The starting design is a 121-residue nanobody that sits across two surfaces of a DUF3006 family protein from Halocatena. Its CDR1 loop lies on the target's strands, CDR3 rests against a helix, and CDR2 reaches both. Nothing here has been measured: every structure and outcome is a computed prediction.

Target sequence: MTEYRVSFDAIEDEVAKLILYKDGEFQEHLRYRIEELPDGAERNHLGGDFRPEFDDEGTITALHYDEELSERKREEAKEGVKRFKEKLEDS

Starting binder: QVQLQESGGGLVQAGGSLRLSCAASGRTFSIRTMGWFRQAPGTEREFVAAILRRFEITYYADSVKGRFTISIDKAKNTVYLQMNSLKPEDTAVYYCAASESGHPSLDYDYWGQGTQVTVSS

Predicted structure:
């Protein structure tokens, strides 16, 4: 079963920078002008995660914000930093 | 393919403050971590602070915790190091670094040229 996720990583000069993942693996960098974000994504979703919707040609037509997934990804990053800091202290 | 440009170094008296900046340019889409290292003469390069770009999660070396603050601009291409309560032992060349890794690490892919910070007593 194929699972897609899109993360909203940055805004640079009014261009949203997102990443498409397939089964947890990096697939593609995505760029949209902020005013051209797929339906369901907005500027205030910066840092969040989405479930994409595709048309028959594989183009993203919508991004469905997933609050629970977004919080889970943030917590995973915090745990990684915690482990790294513990490694620095032990050396 | 990624260039890092530091600025803001200089001479300051102990107890003073400085703010360093590092602007990233080029193919910055793949950068996930940005940070600061420093090196004084006769010593090894030392980790100072880093920030995970997407979540803006910060982490610091114990020697600077509470005195230095790393931050990033809204576009997430420029990182700053606010250095307060500076001590003579903070004297070093400060290097900006960037990594394509989303995991905290001491291994960085790109490095700036460095900026001198000198703290006089």
């Amino acid at each position: 079963m194929t699972e897609y996720r899109v993360s909203f990583d940055a805004i640079e000069d009014e261009v949203a920078k997102l990443i498409l993942y397939k089964d947890g693996e990096f697939q593609e960098h995505l760029r949209y002008r902020i005013e051209e974000l797929p339906d369901g994504a907005e500027r205030n979703h910066l840092g969040g995660d989405f479930r994409p919707e595709f048309d028959d040609e594989g183009t993203i037509t919508a991004l469905h914000y997933d609050e629970e997934l977004s919080e889970r990804k943030r917590e995973e990053a915090k745990e990684g930093v915690k482990r790294f800091k513990e490694k620095l202290e032990d050396s | 393919q990624v260039q890092l440009q530091e600025s803001g170094g200089g001479l300051v008296q102990a107890g003073g403050s400085l703010r360093l900046s590092c602007a990233a340019s080029g193919r910055t889409f793949s950068i996930r971590t940005m940070g600061w290292f420093r090196q004084a003469p006769g010593t090894e390069r030392e980790f100072v602070a880093a920030i995970l770009r997407r979540f803006e999660i910060t982490y610091y070396a114990d020697s600077v915790k509470g005195r230095f603050t790393i931050s990033i601009d809204k576009a997430k291409n420029t990182v700053y190091l606010q250095m307060n309560s500076l001590k003579p032992e903070d004297t070093a060349v400060y290097y900006c670094a960037a990594s394509e890794s989303g995991h905290p690490s001491l291994d960085y892919d790109y490095w700036g040229q460095g900026t001198q910070v000198t703290v006089s007593s």

Residues are numbered sequentially along each chain, not by an antibody scheme. On the strands, binder F29 lies against target K17, H29 and R31, while binder R54 pairs with target D9 and D49. Binder F47, L52, F55, I57, Y59, P104 and L106 line the target helix from K73 to L88. Each round is compared with the baseline, the best design so far.

Does F55->L in CDR2 make a better binder? No, it is predicted to be a poorer one. The phenylalanine rests on target K73, R74 and A77, and with leucine no reliable pose emerges. The smaller side chain may cover too little of the helix.

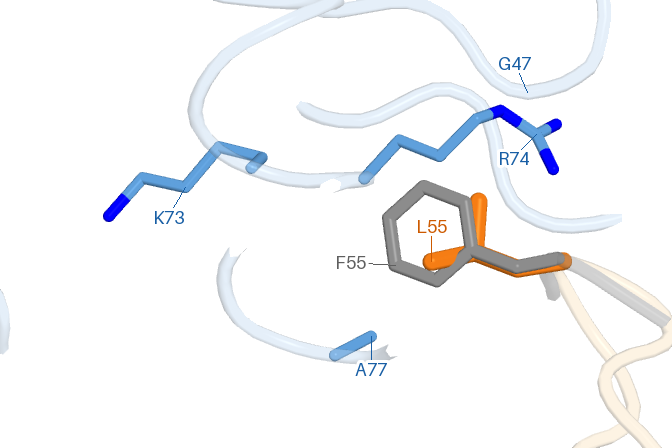
F55->L is overlaid on the earlier pose near target K73, R74 and A77, with the old side chain gray, the new one orange and target residues blue. Here and below, any dashes link polar atoms that lie close in one sampled model; a bond that most other predictions lack is treated as absent in the text.

Which way does binding move with R54->K in CDR2? Upward, by prediction, and this becomes the baseline. Arginine forms salt bridges with target D9 and D49 and hydrogen bonds to the backbone of G47 and G48. Lysine keeps only the D49 bridge among these, but still packs on target D9 and G47 and adds a hydrogen bond to S7. Binder F47 also gains contact with target F84. The compact charged tip may fit this site better.

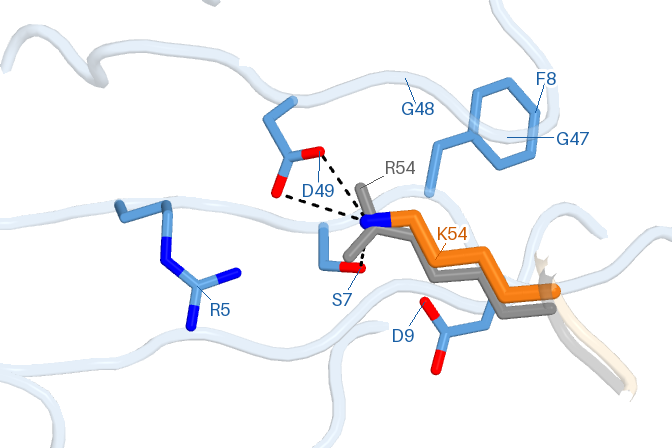
R54->K is shown with target S7, D9, G47 and D49.

What impact does F55->W have? A strongly positive one is predicted, and the substitution joins K54 in the baseline. Tryptophan lies on the same target residues, K73, R74 and A77, although a backbone hydrogen bond to R74 disappears. Its broader ring plausibly covers more of the alanine and the hydrocarbon stems of the two charged residues.

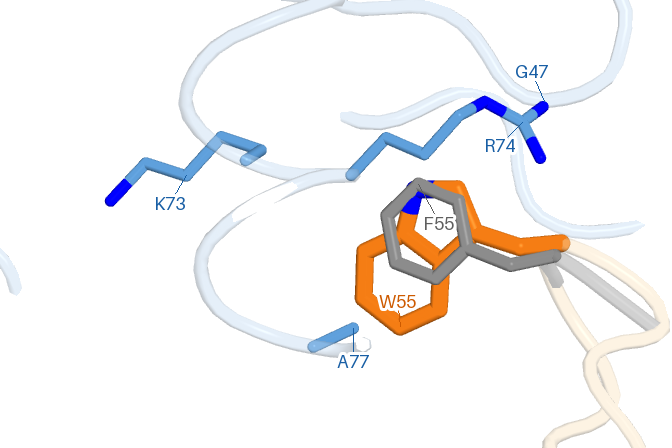
F55->W is shown with target K73, R74 and A77.

Is the binder better with I57->W in CDR2? No, it is modelled as far poorer. Isoleucine only grazes target R74, A77, K78 and V81, yet tryptophan leaves the binder without a convincing placement. There may be no room for so large a ring.

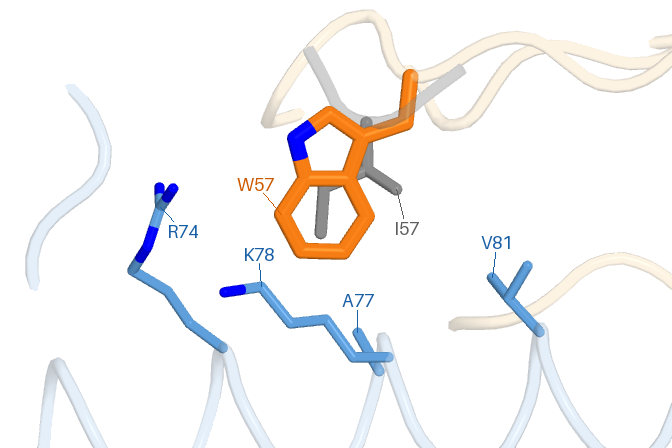
I57->W appears beside target R74, A77, K78 and V81.

In which direction does S30->L in CDR1 shift binding? Neither, as computed, so the baseline stays. Leucine turns a glancing contact with target H29 into packing. Among other changes, binder R53 gains a salt bridge to target E12 and binder F29 loses target K17, with no net benefit.

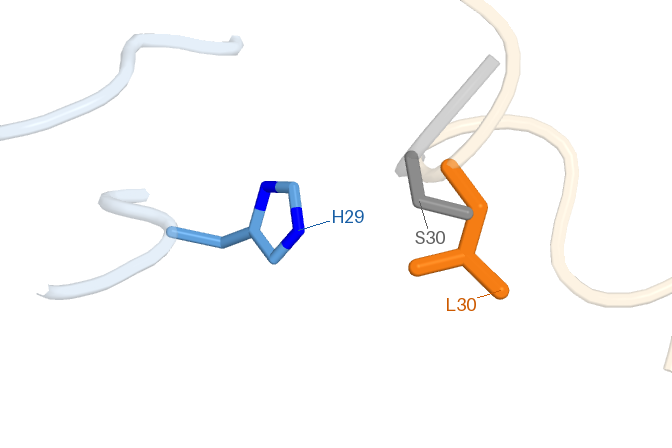
S30->L appears beside target H29.

How would you describe the effect of P104->F in CDR3? Negative, the prediction says. Proline sits against target G80, V81 and F84. Phenylalanine loses the glycine contact, and added packing of binder Y59 on target K85 and L88 does not make up the difference.

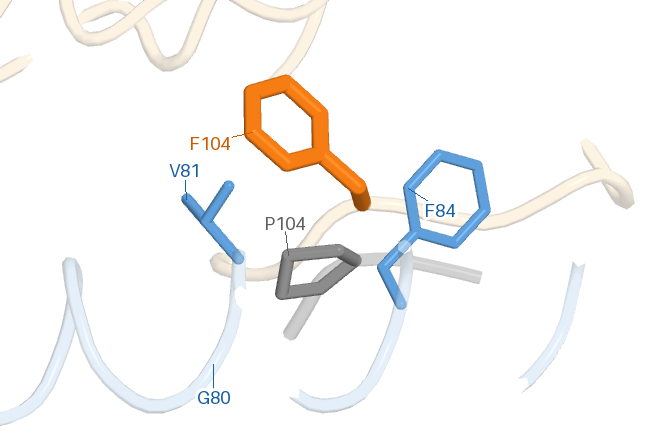
P104->F is drawn with target G80, V81 and F84.

Does T28->N in CDR1 improve on the baseline? No, the two are predicted to be on par, and threonine stays. It lightly touches target E12 and K17, whereas asparagine hydrogen-bonds to K17. Binder L52 and I57 settle closer to the helix while binder F47 loses target F84, so the changes may cancel.

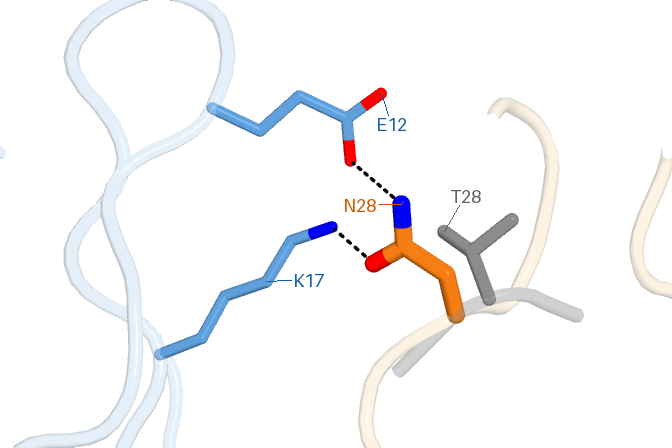
T28->N is drawn with target E12 and K17.

Where does binding go with R32->S in CDR1? It is expected to decline. In the baseline, arginine makes a salt bridge with target D9 and a hydrogen bond to Y21. Serine holds no lasting contact and the pose changes, suggesting that it is too short to reach the strands.

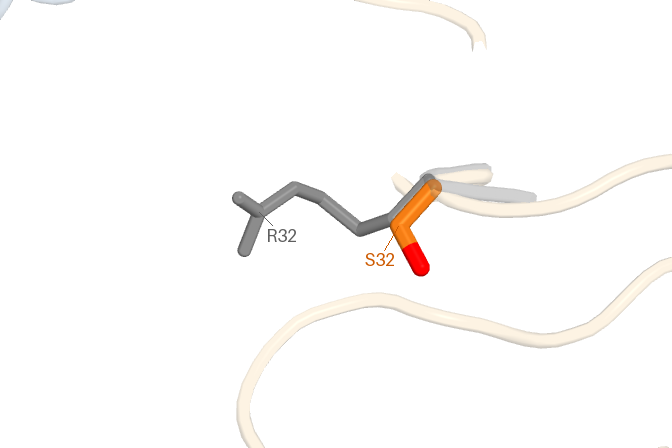
R32->S is shown with the old binder overlaid on the new pose and no target residue near enough to draw.

What is the effect of W55->E? Strongly negative, by prediction. The ring's packing on target K73, R74 and A77 gives way to an uncertain pose. Glutamate might seem a natural partner for lysine and arginine, but the variants here suggest that broad aromatic surface matters more than opposite charge.

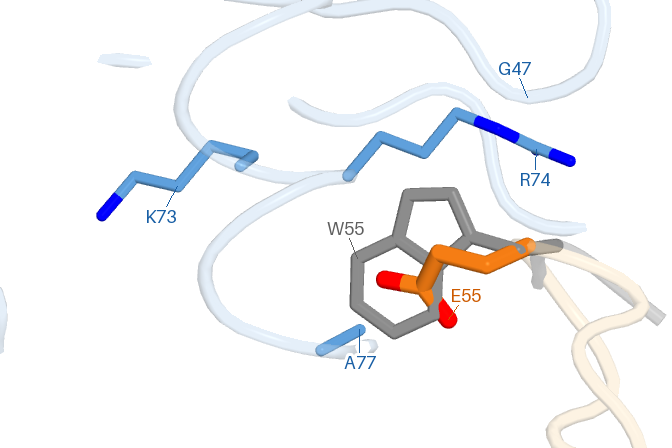
W55->E is shown with target K73, R74 and A77.

Would I57->P give a better binder? No, a much poorer one is predicted. The light contacts with target R74, A77, K78 and V81 are replaced by no dependable pose. Proline restricts the backbone and lacks an amide hydrogen, so it may distort this part of CDR2.

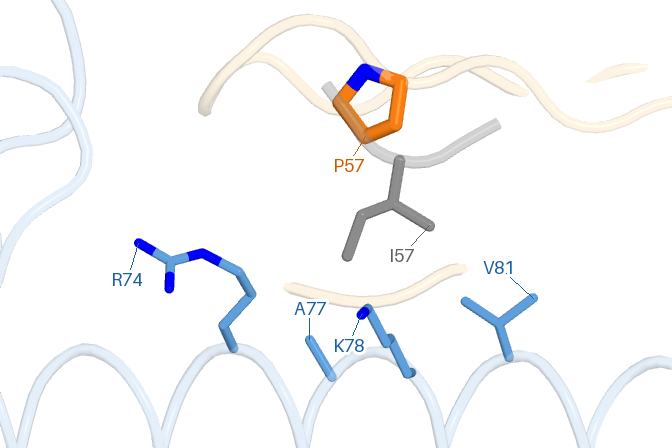
I57->P appears beside target R74, A77, K78 and V81.

Does binding rise or fall with R32->Q? It stays about level in the prediction, and arginine is kept. Glutamine gives up the bonds to target D9 and Y21 and merely brushes I19 and Y21. The salt bridge therefore looks dispensable, and glutamine's longer reach may be what separates it from serine.

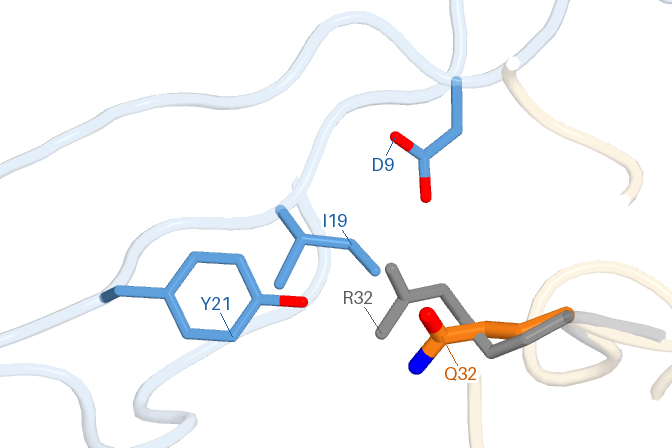
R32->Q appears beside target D9, I19 and Y21.

How does L52->V in CDR2 affect binding? Very negatively, as modelled. Leucine makes only faint contact with target A77 and V81, yet the valine variant cannot be placed with confidence. Those contacts hardly explain so large a loss, though leucine may help shape the loop.

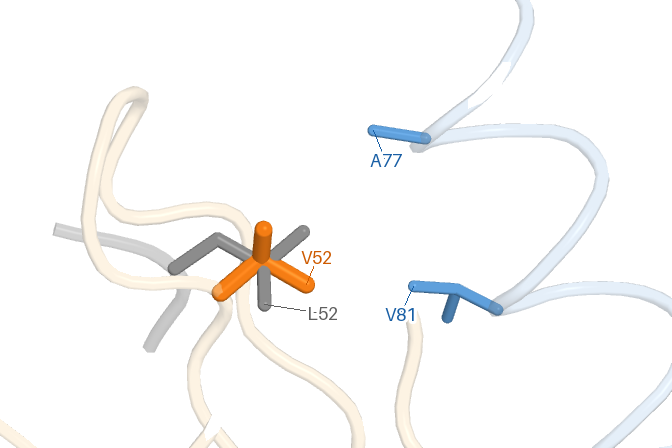
L52->V is drawn with target A77 and V81.

Is the P104->H version better than the baseline? No, it is predicted to bind less well. Histidine keeps proline's packing on target G80, V81 and F84 and adds hydrogen bonds to the backbone of A77 and V81, so the contacts do not explain the decline. As phenylalanine also falls short, proline's compactness or rigidity may be what counts.

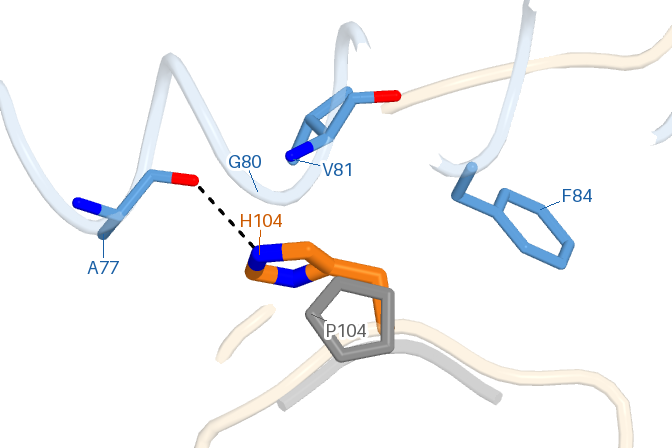
P104->H is drawn with target A77, G80, V81 and F84.

Which way does S105->W in CDR3 take binding? Sharply downward, by prediction. Serine just skims target F84. Tryptophan packs against target V81 and K85, but binder F47 loses both F84 and L88 on the target. The added bulk may lever the framework off the helix.

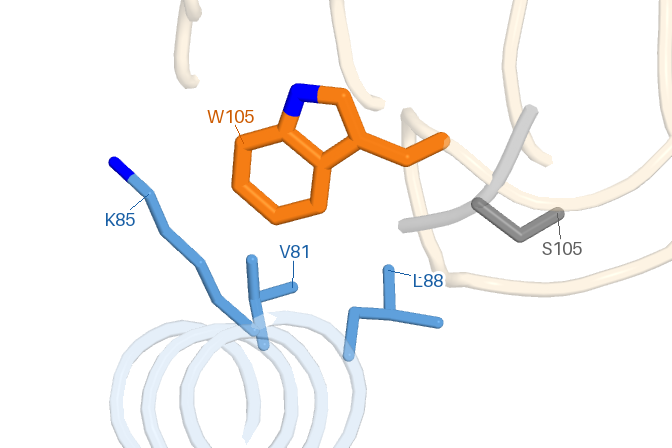
S105->W is shown near target V81, K85 and L88, with the old binder overlaid on the new pose.

What impact would you expect from S105->H? The computed effect is strongly negative. Histidine replaces serine's light touch with packing on target F84 and K85, and binder F47 again parts from target F84 and L88. The shared loss suggests that this position needs to stay small.

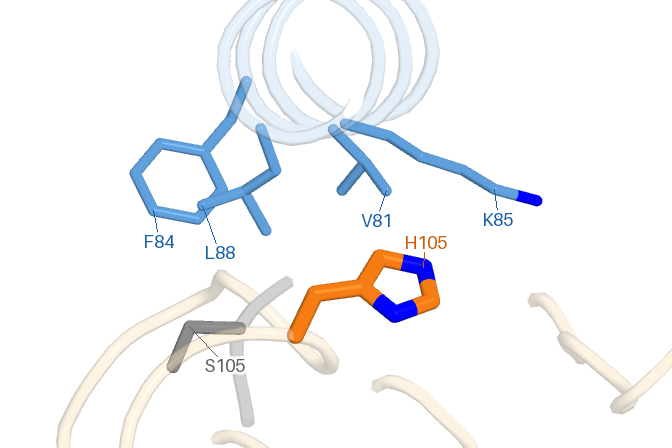
S105->H is shown near target V81, F84, K85 and L88, with the old binder overlaid on the new pose.

Does I57->V yield a better binder? No, it is predicted to be far poorer. Valine packs on target K78, whereas isoleucine lightly spans R74, A77, K78 and V81. The contacts do not account for such a cost from one carbon, but the results with tryptophan, proline and valine together suggest a tight requirement for shape.

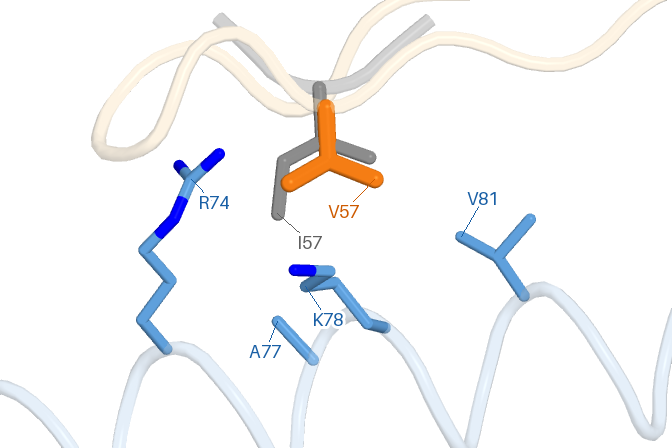
I57->V appears beside target R74, A77, K78 and V81.

In which direction does K54->H move binding? Steeply down, as computed. Lysine's hydrogen bond to target S7 and salt bridge to D49 give way to no trustworthy pose. Histidine is shorter than lysine or arginine and mostly uncharged at neutral pH, so it probably serves these aspartate-bearing strands poorly.

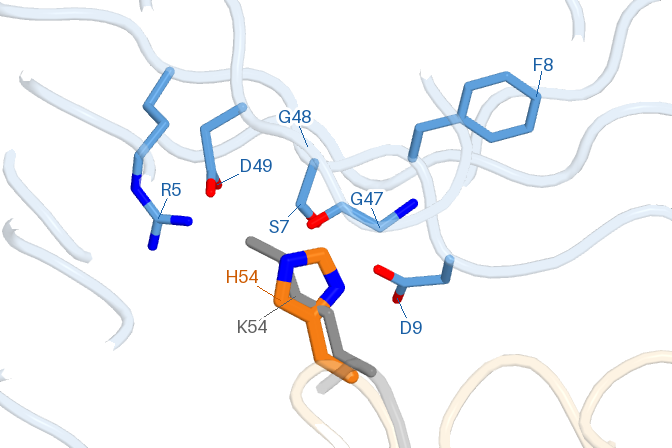
K54->H appears beside target S7, D9, G47 and D49.

The best design overall carries R54->K/F55->W. It is predicted to bind far better than the starting design, with moderate confidence in its modelled interface.

Final binder: QVQLQESGGGLVQAGGSLRLSCAASGRTFSIRTMGWFRQAPGTEREFVAAILRKWEITYYADSVKGRFTISIDKAKNTVYLQMNSLKPEDTAVYYCAASESGHPSLDYDYWGQGTQVTVSS

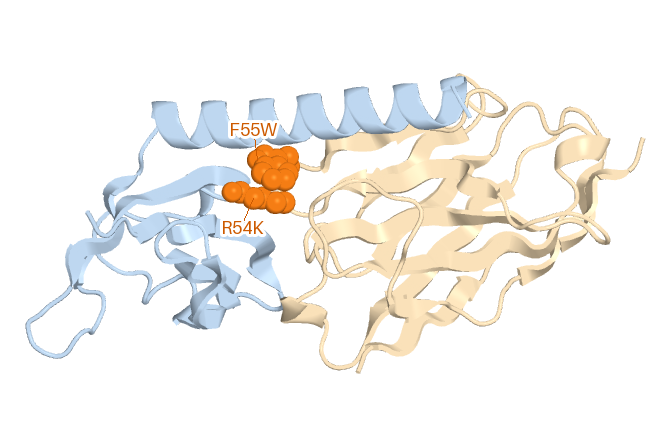
The whole complex shows the target in pale blue, the binder in pale orange and the side chains from R54->K/F55->W as orange spheres.

For this target, the predictions favor a binder anchored through CDR2. Position 54 calls for a long, positive side chain near target D9 and D49, with lysine ahead of arginine. Position 55 calls for a broad aromatic ring against target K73, R74 and A77, with tryptophan the best of those tried. Along the helix, the predictions favor keeping binder L52 and I57 despite their light contacts, together with proline at 104 and a small serine at 105. Binder F47, Y59 and L106 cover the hydrophobic patch of target V81, F84 and L88, and binder F29 rests on the strands, though these four were never varied.

CDR1 appears more forgiving, accepting asparagine at 28, leucine at 30 or glutamine at 32 without predicted gain, but not serine at 32. The predictions argue against histidine at 54, leucine or glutamate at 55, reshaping 52 or 57, and aromatic rings at 104 or 105, even where they add contacts.